# Side-chain replacements in a minibinder for a bacterial nucleotidyl transferase

The target was a bacterial nucleotidyl transferase: MSQRLTQPIIKRLFELLNEELKHQSLEGELYLVGGAVMCLVYDARPATQDVDALFQPAQKLRKIAAKVGDHVGVKADWLNDAVKGYLSDRGEFDSFLELSHLRVFVSRPDYLLAMKCLALRIGEEFYDLDDIRYLLRYLNITTYQGALDIITRYYPLKRFPQKTLYALEELIGA

The starting minibinder had this sequence: MDRIVISLRFKTLLFGARLMDGEFDEADGRYIISIFKKMTPEKKREFLGFLRTFLRQYMPEVAEAQ

Here is the predicted structure of the unmutated complex.
């Protein structure tokens, strides 16, 4: 973990992505999820480890992101799409930033909550619990059934580990 | 941009990205076909236009094949 990405750094990285896309006569799209959305949209965290997104054109944007990251002094893989394997095709996004050659979308809070719950694991990964707690308050979810109604819009209930569901219930307090 | 259009772009991109990485699931393919069949003629036309643009960026030989 060489460097954490703050909101100003991420916004600068997006501007530099846009300039390089413009230079190469390309247009790009980013669909942001994870901690970057908590940082950029909700100001709920001062920084994140990386920017998780589905993006296109994937191969060219990986190369452009590495070049831009080197210029700014951040890791080459600051923009990554490792999350694509568990994204829901029912995912919902809003516009966040529209530049001349780059469009950035952010996951809606309902979908973000579902993804955080899906990725939540037992053990030392308690940082996601703070994000879930924030999103529950933001969405004004006060019952366990209310939370289940939201997250099952995106994933069948069986996809959530039983221990994750217990943790969610404990956070809300039955 | 209209939220429905954003969702359609995201869904198409997600399925395309999985195909490009060799992570194709036949159930995903059947799902895409089922949604396409339920689309209005206007949405079908828009989706095919988007798909052709997507293919030209990633798989130009497939996009040029008729």
């Amino acid at each position: 973990m060489s460097q954490r990405l703050t909101q100003p750094i991420i916004k600068r990285l997006f501007e530099l992505l846009n300039e390089e896309l413009k230079h190469q006569s390309l247009e790009g799209e980013l669909y942001l999820v994870g901690g970057a959305v908590m940082c950029l949209v909700y100001d709920a965290r001062p920084a994140t480890q990386d920017v998780d997104a589905l993006f296109q054109p994937a191969q060219k944007l990986r190369k452009i992101a590495a070049k831009v990251g080197d210029h700014v002094g951040v890791k080459a893989d600051w923009l990554n799409d490792a999350v694509k394997g568990y994204l829901s095709d029912r995912g919902e996004f809003d516009s966040f930033l529209e530049l001349s050659h780059l469009r950035v979308f952010v996951s809606r809070p309902d979908y973000l909550l579902a993804m955080k719950c899906l990725a939540l694991r037992i053990g030392e990964e308690f940082y996601d619990l703070d994000d879930i707690r924030y999103l529950l308050r933001y969405l004004n979810i006060t019952t366990y059934q209310g939370a289940l109604d939201i997250i099952t819009r995106y994933y069948p209930l069986k996809r959530f580990p039983q221990k994750t569901l217990y943790a969610l219930e404990e956070l809300i307090g039955a | 941009m209209d939220r429905i259009v954003i969702s359609l772009r995201f869904k198409t991109l997600l399925f395309g990205a999985r195909l490009m990485d060799g992570e194709f699931d036949e159930a995903d393919g059947r799902y895409i076909i089922s949604i396409f069949k339920k689309m209005t003629p206007e949405k079908k036309r828009e989706f095919l236009g988007f798909l052709r643009t997507f293919l030209r960026q990633y798989m130009p030989e497939v996009a040029e094949a008729q």

All structures here were generated by a model, and all effects on binding were predicted from those structures rather than measured.

## Helix 1 and helix 3

The first design changed the binder's Arg18 to Leu, in helix 1, and it scored below the starting sequence. The replacement traded a long, positively charged side chain for a shorter hydrophobic one. Neither version could be placed reliably on the target, so there were no contacts to explain the difference. Arg18 stayed.

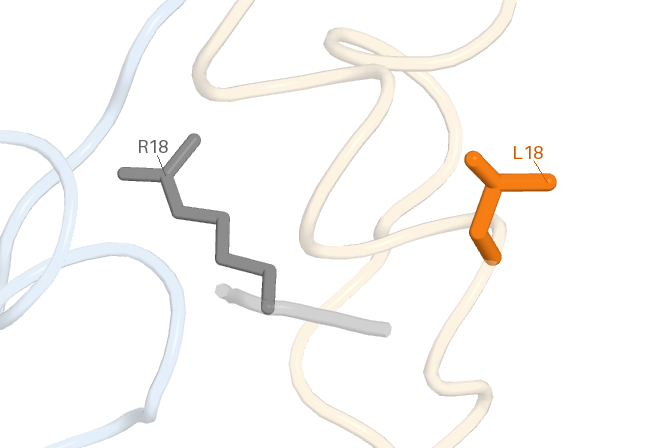
Arg18 to Leu, with the old binder laid onto the new pose, the old side chain in gray and the new one in orange; target residues are blue in the close-ups, though none is near enough to appear here. Throughout, dashed lines are the polar contacts of just the one model drawn; the discussion ignores those that don't recur across predictions.

Next came Phe50 to Trp, in helix 3, and predicted affinity rose sharply over that of the start. The binder now took up a well-defined position, in which Trp50 lay against the target's Glu29 and formed a hydrogen bond with it. Both side chains are aromatic, but tryptophan has a broader ring system and an NH group that can donate a hydrogen bond to a carboxylate. That combination may have anchored helix 3 on this strand of the target. The Trp50 variant became the best design so far.

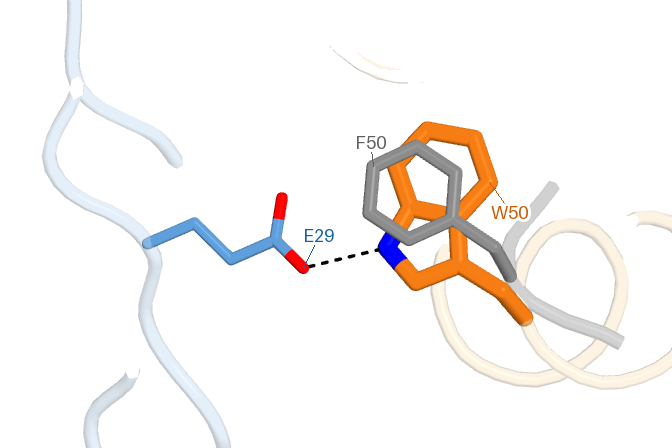
Phe50 to Trp beside the target's Glu29, with the old binder overlaid on the new pose.

## Helix 2 and the target's Asp89 loop

With Asp28 to Leu, in helix 2, the binder came out far behind the Trp50 design in the prediction. Asp28 had been close to Asp89, in a loop of the target, and removing one of two neighbouring negative charges might be expected to help. Yet the model could no longer settle on a placement for the binder. The contacts did not explain this, and the replacement was not kept.

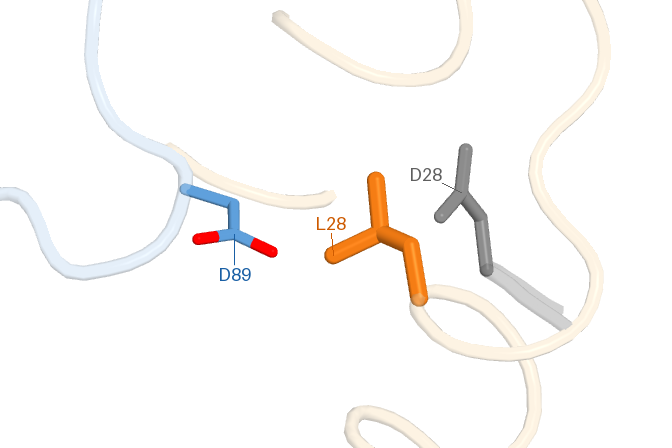
Asp28 to Leu, shown with the target's Asp89.

## Around the target's Gln56 and Pro57

Changing Gln57 to Glu, in helix 3, gave a design that underperformed the best design so far in silico. The binder's Gln57 had rested against the target's Leu26 and hydrogen-bonded to the backbone of Glu27, whereas Glu57 touched the target's Pro57. Elsewhere, binder Met1 gained a contact with target Arg103, and binder Phe15 lost one with target Asp89. Glutamate has nearly the shape of glutamine, but its charged side chain cannot donate a hydrogen bond, which probably made it a poorer partner for that backbone. Gln57 was retained.

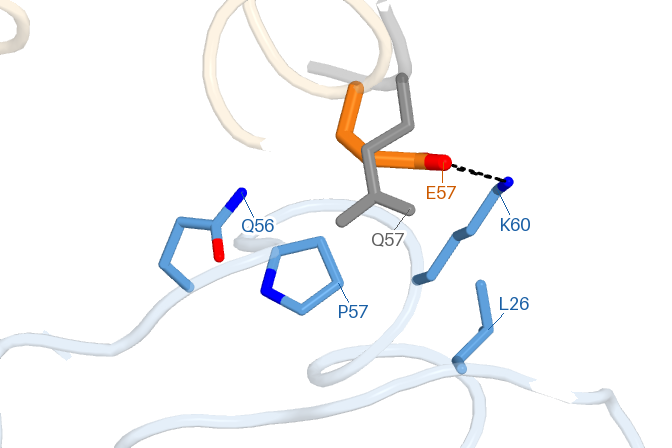
Gln57 to Glu, with the old binder laid onto the new pose and the target's Leu26, Gln56, Pro57 and Lys60 drawn.

Leu13 to Val, in helix 1, improved the modelled interface greatly. Leucine had packed against the target's Tyr31 and Gln56, and valine kept both while also reaching Leu54. Other contacts appeared too: the binder's Leu14, Thr53 and Glu61 met the target's Leu54, Glu27 and Pro57, respectively. Gains spread across helices 1 and 3 suggest that the shorter side chain let the whole binder sit more snugly. Val13 was carried forward with Trp50.

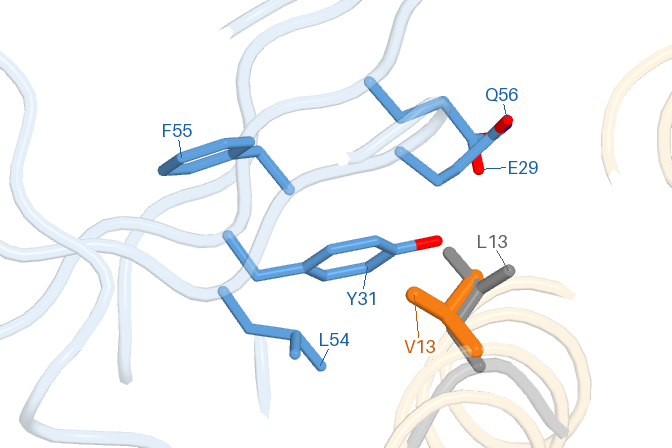
Leu13 to Val among the target's Glu29, Tyr31, Leu54, Phe55 and Gln56.

Near the end of helix 3, Glu64 to Tyr lowered predicted affinity relative to the Val13 design. Glu64 had only grazed the target's Gln59, and tyrosine found no lasting partner. The binder also lost the contact of Val13 with target Tyr31, the salt bridge from Asp21 to target Lys84, and the hydrogen bond from Glu61 to the backbone of target Gln59. The bulky ring may have shifted the binder while offering nothing in return, and the replacement was dropped.

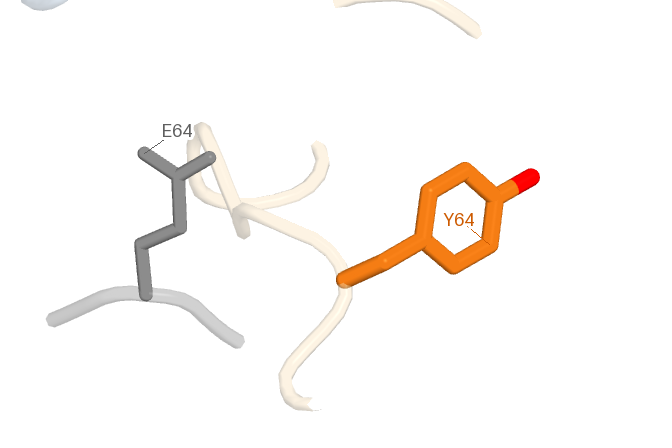
Glu64 to Tyr, with the old binder overlaid on the new pose and no target residue close enough to draw.

The design carrying Gln57 to Asn scored far below the best design so far. Like glutamate before it, asparagine gave up the target's Leu26 and Glu27 and lay against Pro57. The binder's Val13, Thr53 and Glu61 also lost their packing with the target's Tyr31, Glu27 and Gln59, respectively. Asparagine keeps the amide but is one carbon shorter, while glutamate keeps the length but lacks the amide. Together they suggest that this position needed both features, and glutamine remained.

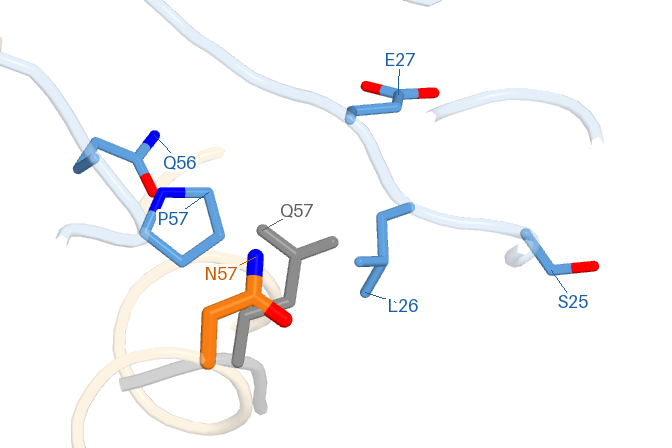
Gln57 to Asn near the target's Ser25, Leu26, Glu27, Gln56 and Pro57.

## Along the target's Leu87 to Phe93

Replacing Lys11 with Arg, in helix 1, left predicted affinity about where it was. Lysine had donated a hydrogen bond to the backbone of the target's Asp89. Arginine made the same bond and added some packing against that residue, with no evident benefit. Either long, positive side chain seemed able to do the job, and Lys11 stayed.

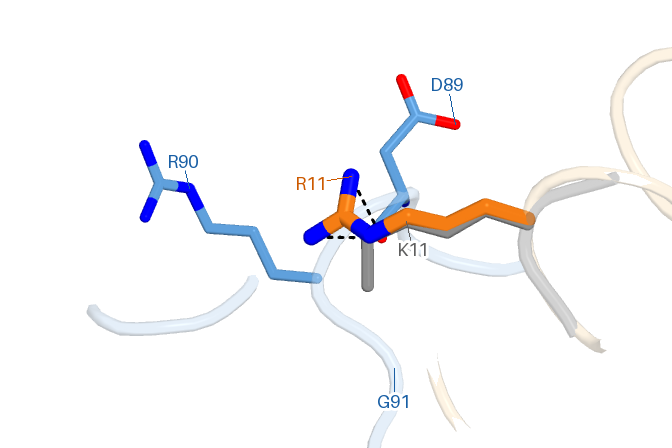
Lys11 to Arg beside the target's Asp89, Arg90 and Gly91.

Farther along the helix, Arg18 to Lys came out level with the best design so far in the prediction. Arginine had hydrogen-bonded to the backbone of the target's Leu87, which the shorter lysine only brushed. Meanwhile, binder Lys11 gained packing against target Asp89. That gain may have offset the loss, or the original bond may have mattered little. Arg18 was kept.

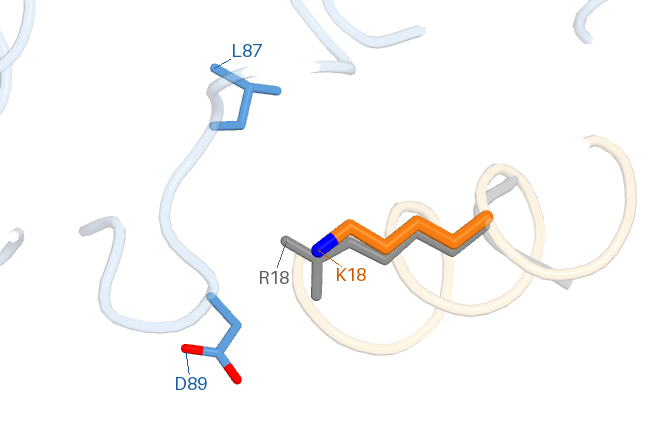
Arg18 to Lys, shown with the target's Leu87 and Asp89.

Asp28 to Leu was then tried with Val13 in place, and it outperformed the best design so far in silico. Where Asp28 had put a negative charge near the target's Asp89, Leu28 packed against that residue. Relief of the repulsion is a plausible reason, although the binder's Asp25 now came close to Asp89 as well.

The same replacement had been very costly in the prediction when position 13 was leucine, the only difference between the two backgrounds. Perhaps the binder had to be better seated before it could benefit, so a replacement's value can depend on residues in another helix. Leu28 joined Val13 and Trp50 in the best design so far.

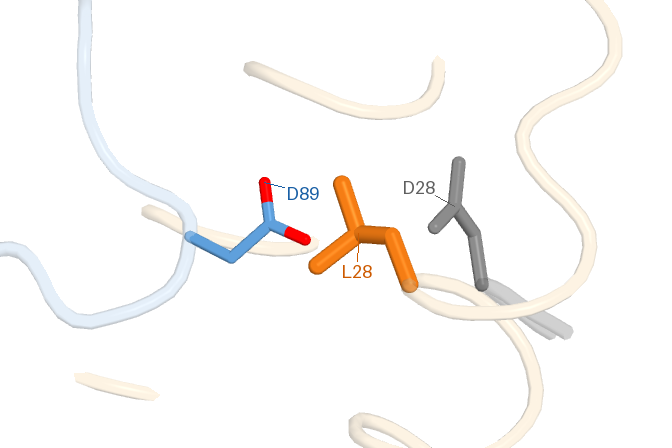
Asp28 to Leu in the Val13 binder, with the target's Asp89 drawn.

Phe10 to Gln, in helix 1, made little difference to predicted affinity. The phenyl ring had occupied a largely hydrophobic patch formed by the target's Tyr31, Leu54, Leu87, Gly91 and Phe93, and glutamine still reached Tyr31, Leu54 and Phe93. Binder Ser7 gained a hydrogen bond to target Glu92, and binder Gln57 gained packing with target Glu27 and a hydrogen bond to target Gln56. The binder's own Tyr31 lost contact with target Asp89. The gains may have balanced the reduced packing, and Phe10 remained.

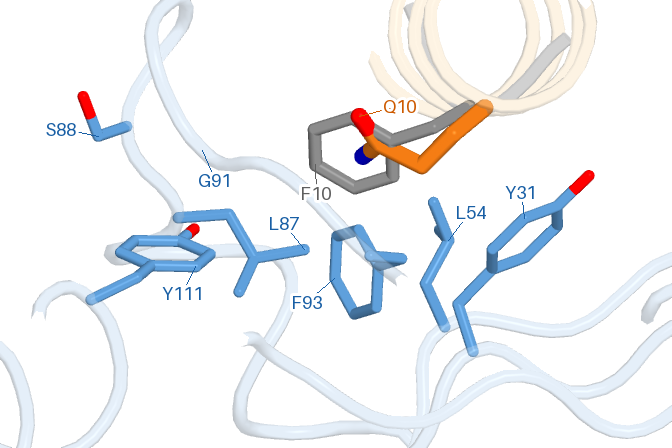
Phe10 to Gln among target residues including Tyr31, Leu54, Leu87, Gly91 and Phe93.

At the same position, Phe10 to Tyr scored on a par with the best design so far. Tyrosine preserved most of the ring's packing, lost the target's Leu87 and added a hydrogen bond to the backbone of target Ser88. The patch evidently had room for a polar group, but neither polar replacement brought a predicted advantage, so phenylalanine stayed.

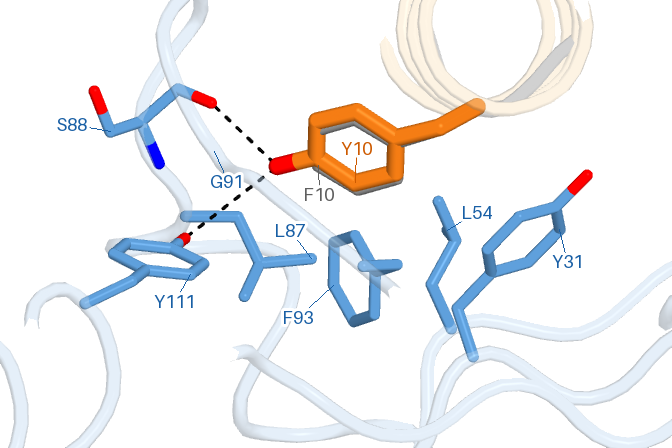
Phe10 to Tyr with target residues including Tyr31, Leu54, Leu87, Ser88 and Phe93.

In the loop between helices 1 and 2, Asp25 to His made the modelled interface deteriorate badly. Asp25 had been near the like charge of the target's Asp89, while histidine made no consistent target contact. Although binder Leu14 gained packing against Asp89, that target residue lost its backbone hydrogen bond from Lys11, its salt bridge with Arg18 and its packing with the binder's Tyr31. Aspartate often stabilizes turns and helix starts, so Asp25 may have held these binder residues in position despite the unfavorable charge pairing. It was retained.

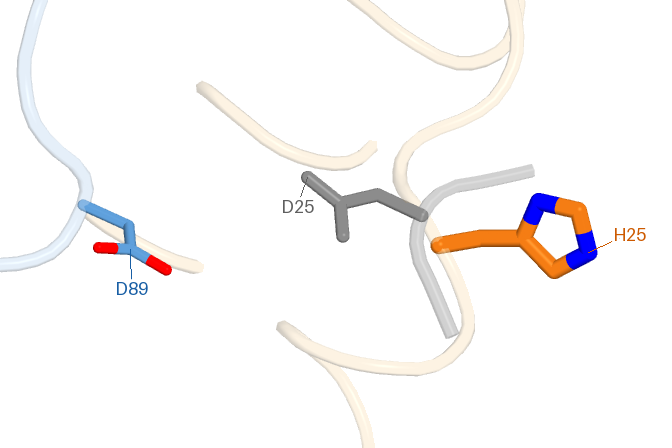
Asp25 to His, shown with the target's Asp89.

## The target's strands and the neighbouring loop

Predicted affinity fell steeply with Val13 to Met, in helix 1. Methionine kept valine's contacts with the target's Tyr31, Leu54 and Gln56 and added Phe55, while binder Gln57 gained a hydrogen bond to target Gln56. However, the binder's Met1, Leu14 and Tyr31 lost their packing with the target's Arg103, Leu54 and Asp89, respectively. As with leucine, a longer side chain here probably propped the binder away from its other partners. Val13 stayed.

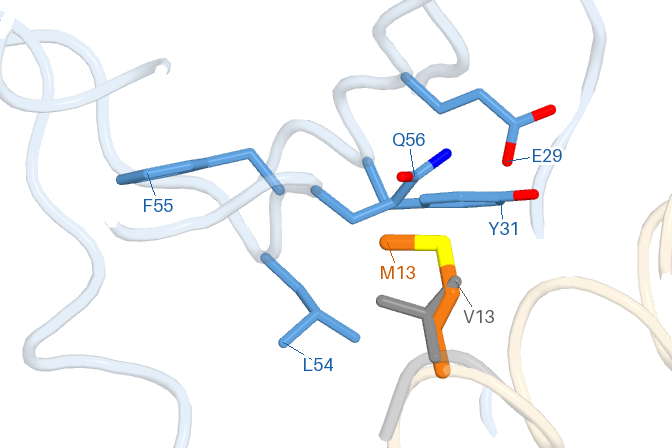
Val13 to Met among the target's Glu29, Tyr31, Leu54, Phe55 and Gln56.

The replacement Trp50 to Arg, in helix 3, underperformed the best design so far by a wide margin in silico. Arginine could in principle pair with the target's Glu29, but it formed no stable target contact, and tryptophan's packing and hydrogen bond were gone. Across the interface, the binder's Lys11 and Arg18 lost their bonds to target Asp89, while Asp25 moved away from it and Leu14 came into contact. Taken with the phenylalanine result, this suggests that the position needed a rigid ring and a hydrogen-bond donor together. Trp50 was kept.

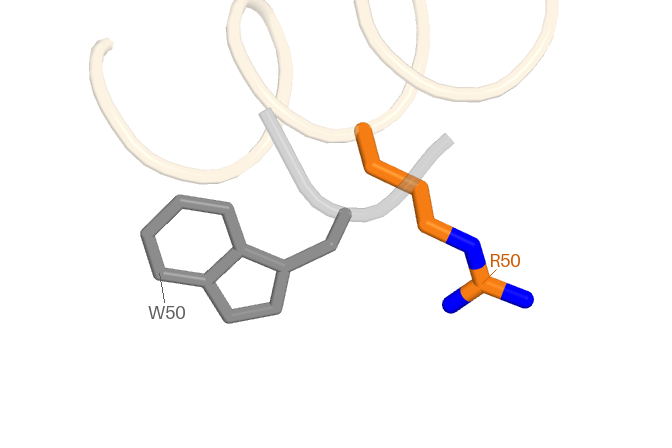
Trp50 to Arg, with the old binder laid onto the new pose and no target residue near enough to show.

Changing the binder's Tyr31 to Phe, in helix 2, left the prediction essentially unchanged. Tyrosine had packed against the target's Asp89 and Arg90 and hydrogen-bonded to Arg90. Phenylalanine, which lacks the hydroxyl, kept only the packing with Arg90, so the hydroxyl apparently contributed little. The replacement was not carried forward.

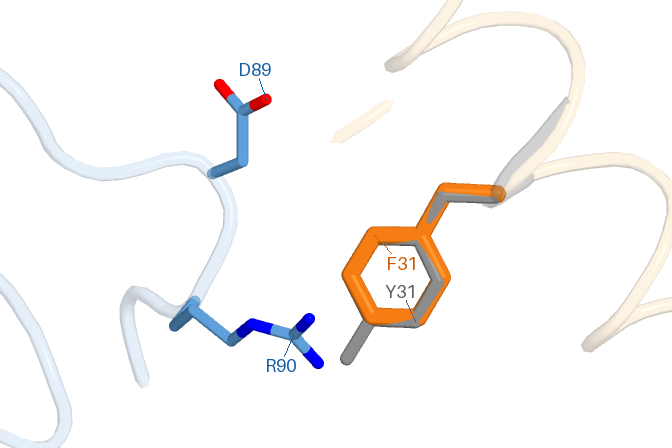
The binder's Tyr31 to Phe, beside the target's Asp89 and Arg90.

## The whole interface

The best design overall combined Leu13 to Val, Asp28 to Leu and Phe50 to Trp. It scored far above the start and had a confidently modelled interface.

Its sequence was: MDRIVISLRFKTVLFGARLMDGEFDEALGRYIISIFKKMTPEKKREFLGWLRTFLRQYMPEVAEAQ

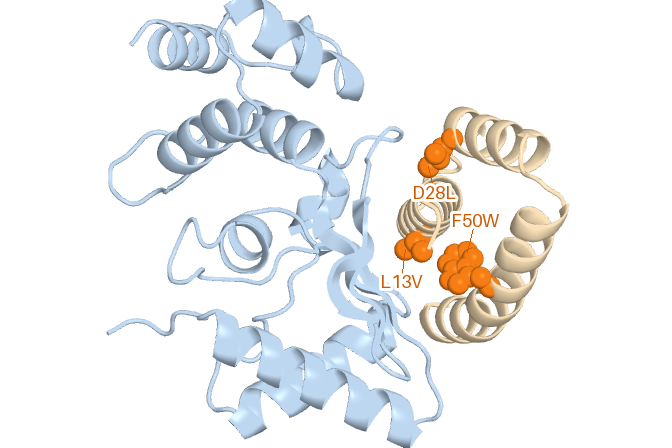
The final complex, with the target in pale blue, the binder in pale orange and the side chains that differ from the start as orange spheres.

On and beside the target's strands, the predictions favored three specific binder side chains. These were tryptophan at 50 to cover and hydrogen-bond with target Glu29, compact valine at 13 against target Tyr31, Leu54 and Gln56, and glutamine at 57 to reach the backbone of target Glu27. The binder's Phe10 and Leu14 covered the hydrophobic patch around target Leu54 and Leu87, though position 10 also accepted tyrosine or glutamine. Salt bridges from the binder's Arg3, Arg9 and Asp21 and hydrogen bonds from its Glu61 surrounded this core, but those positions were never varied.

At the target's Asp89 loop, the predictions favored leucine at binder position 28, provided Val13 was present, and aspartate at 25. Lysine and arginine served about equally at 11 and 18, as did tyrosine and phenylalanine at 31.

The predictions argued against longer side chains at 13, a shorter or acidic one at 57, phenylalanine or arginine at 50, histidine at 25 and tyrosine at 64. Several of these cost contacts far from the replaced residue, so the favored side chains appeared to be those that let the binder meet the target's strands and its Asp89 loop at once.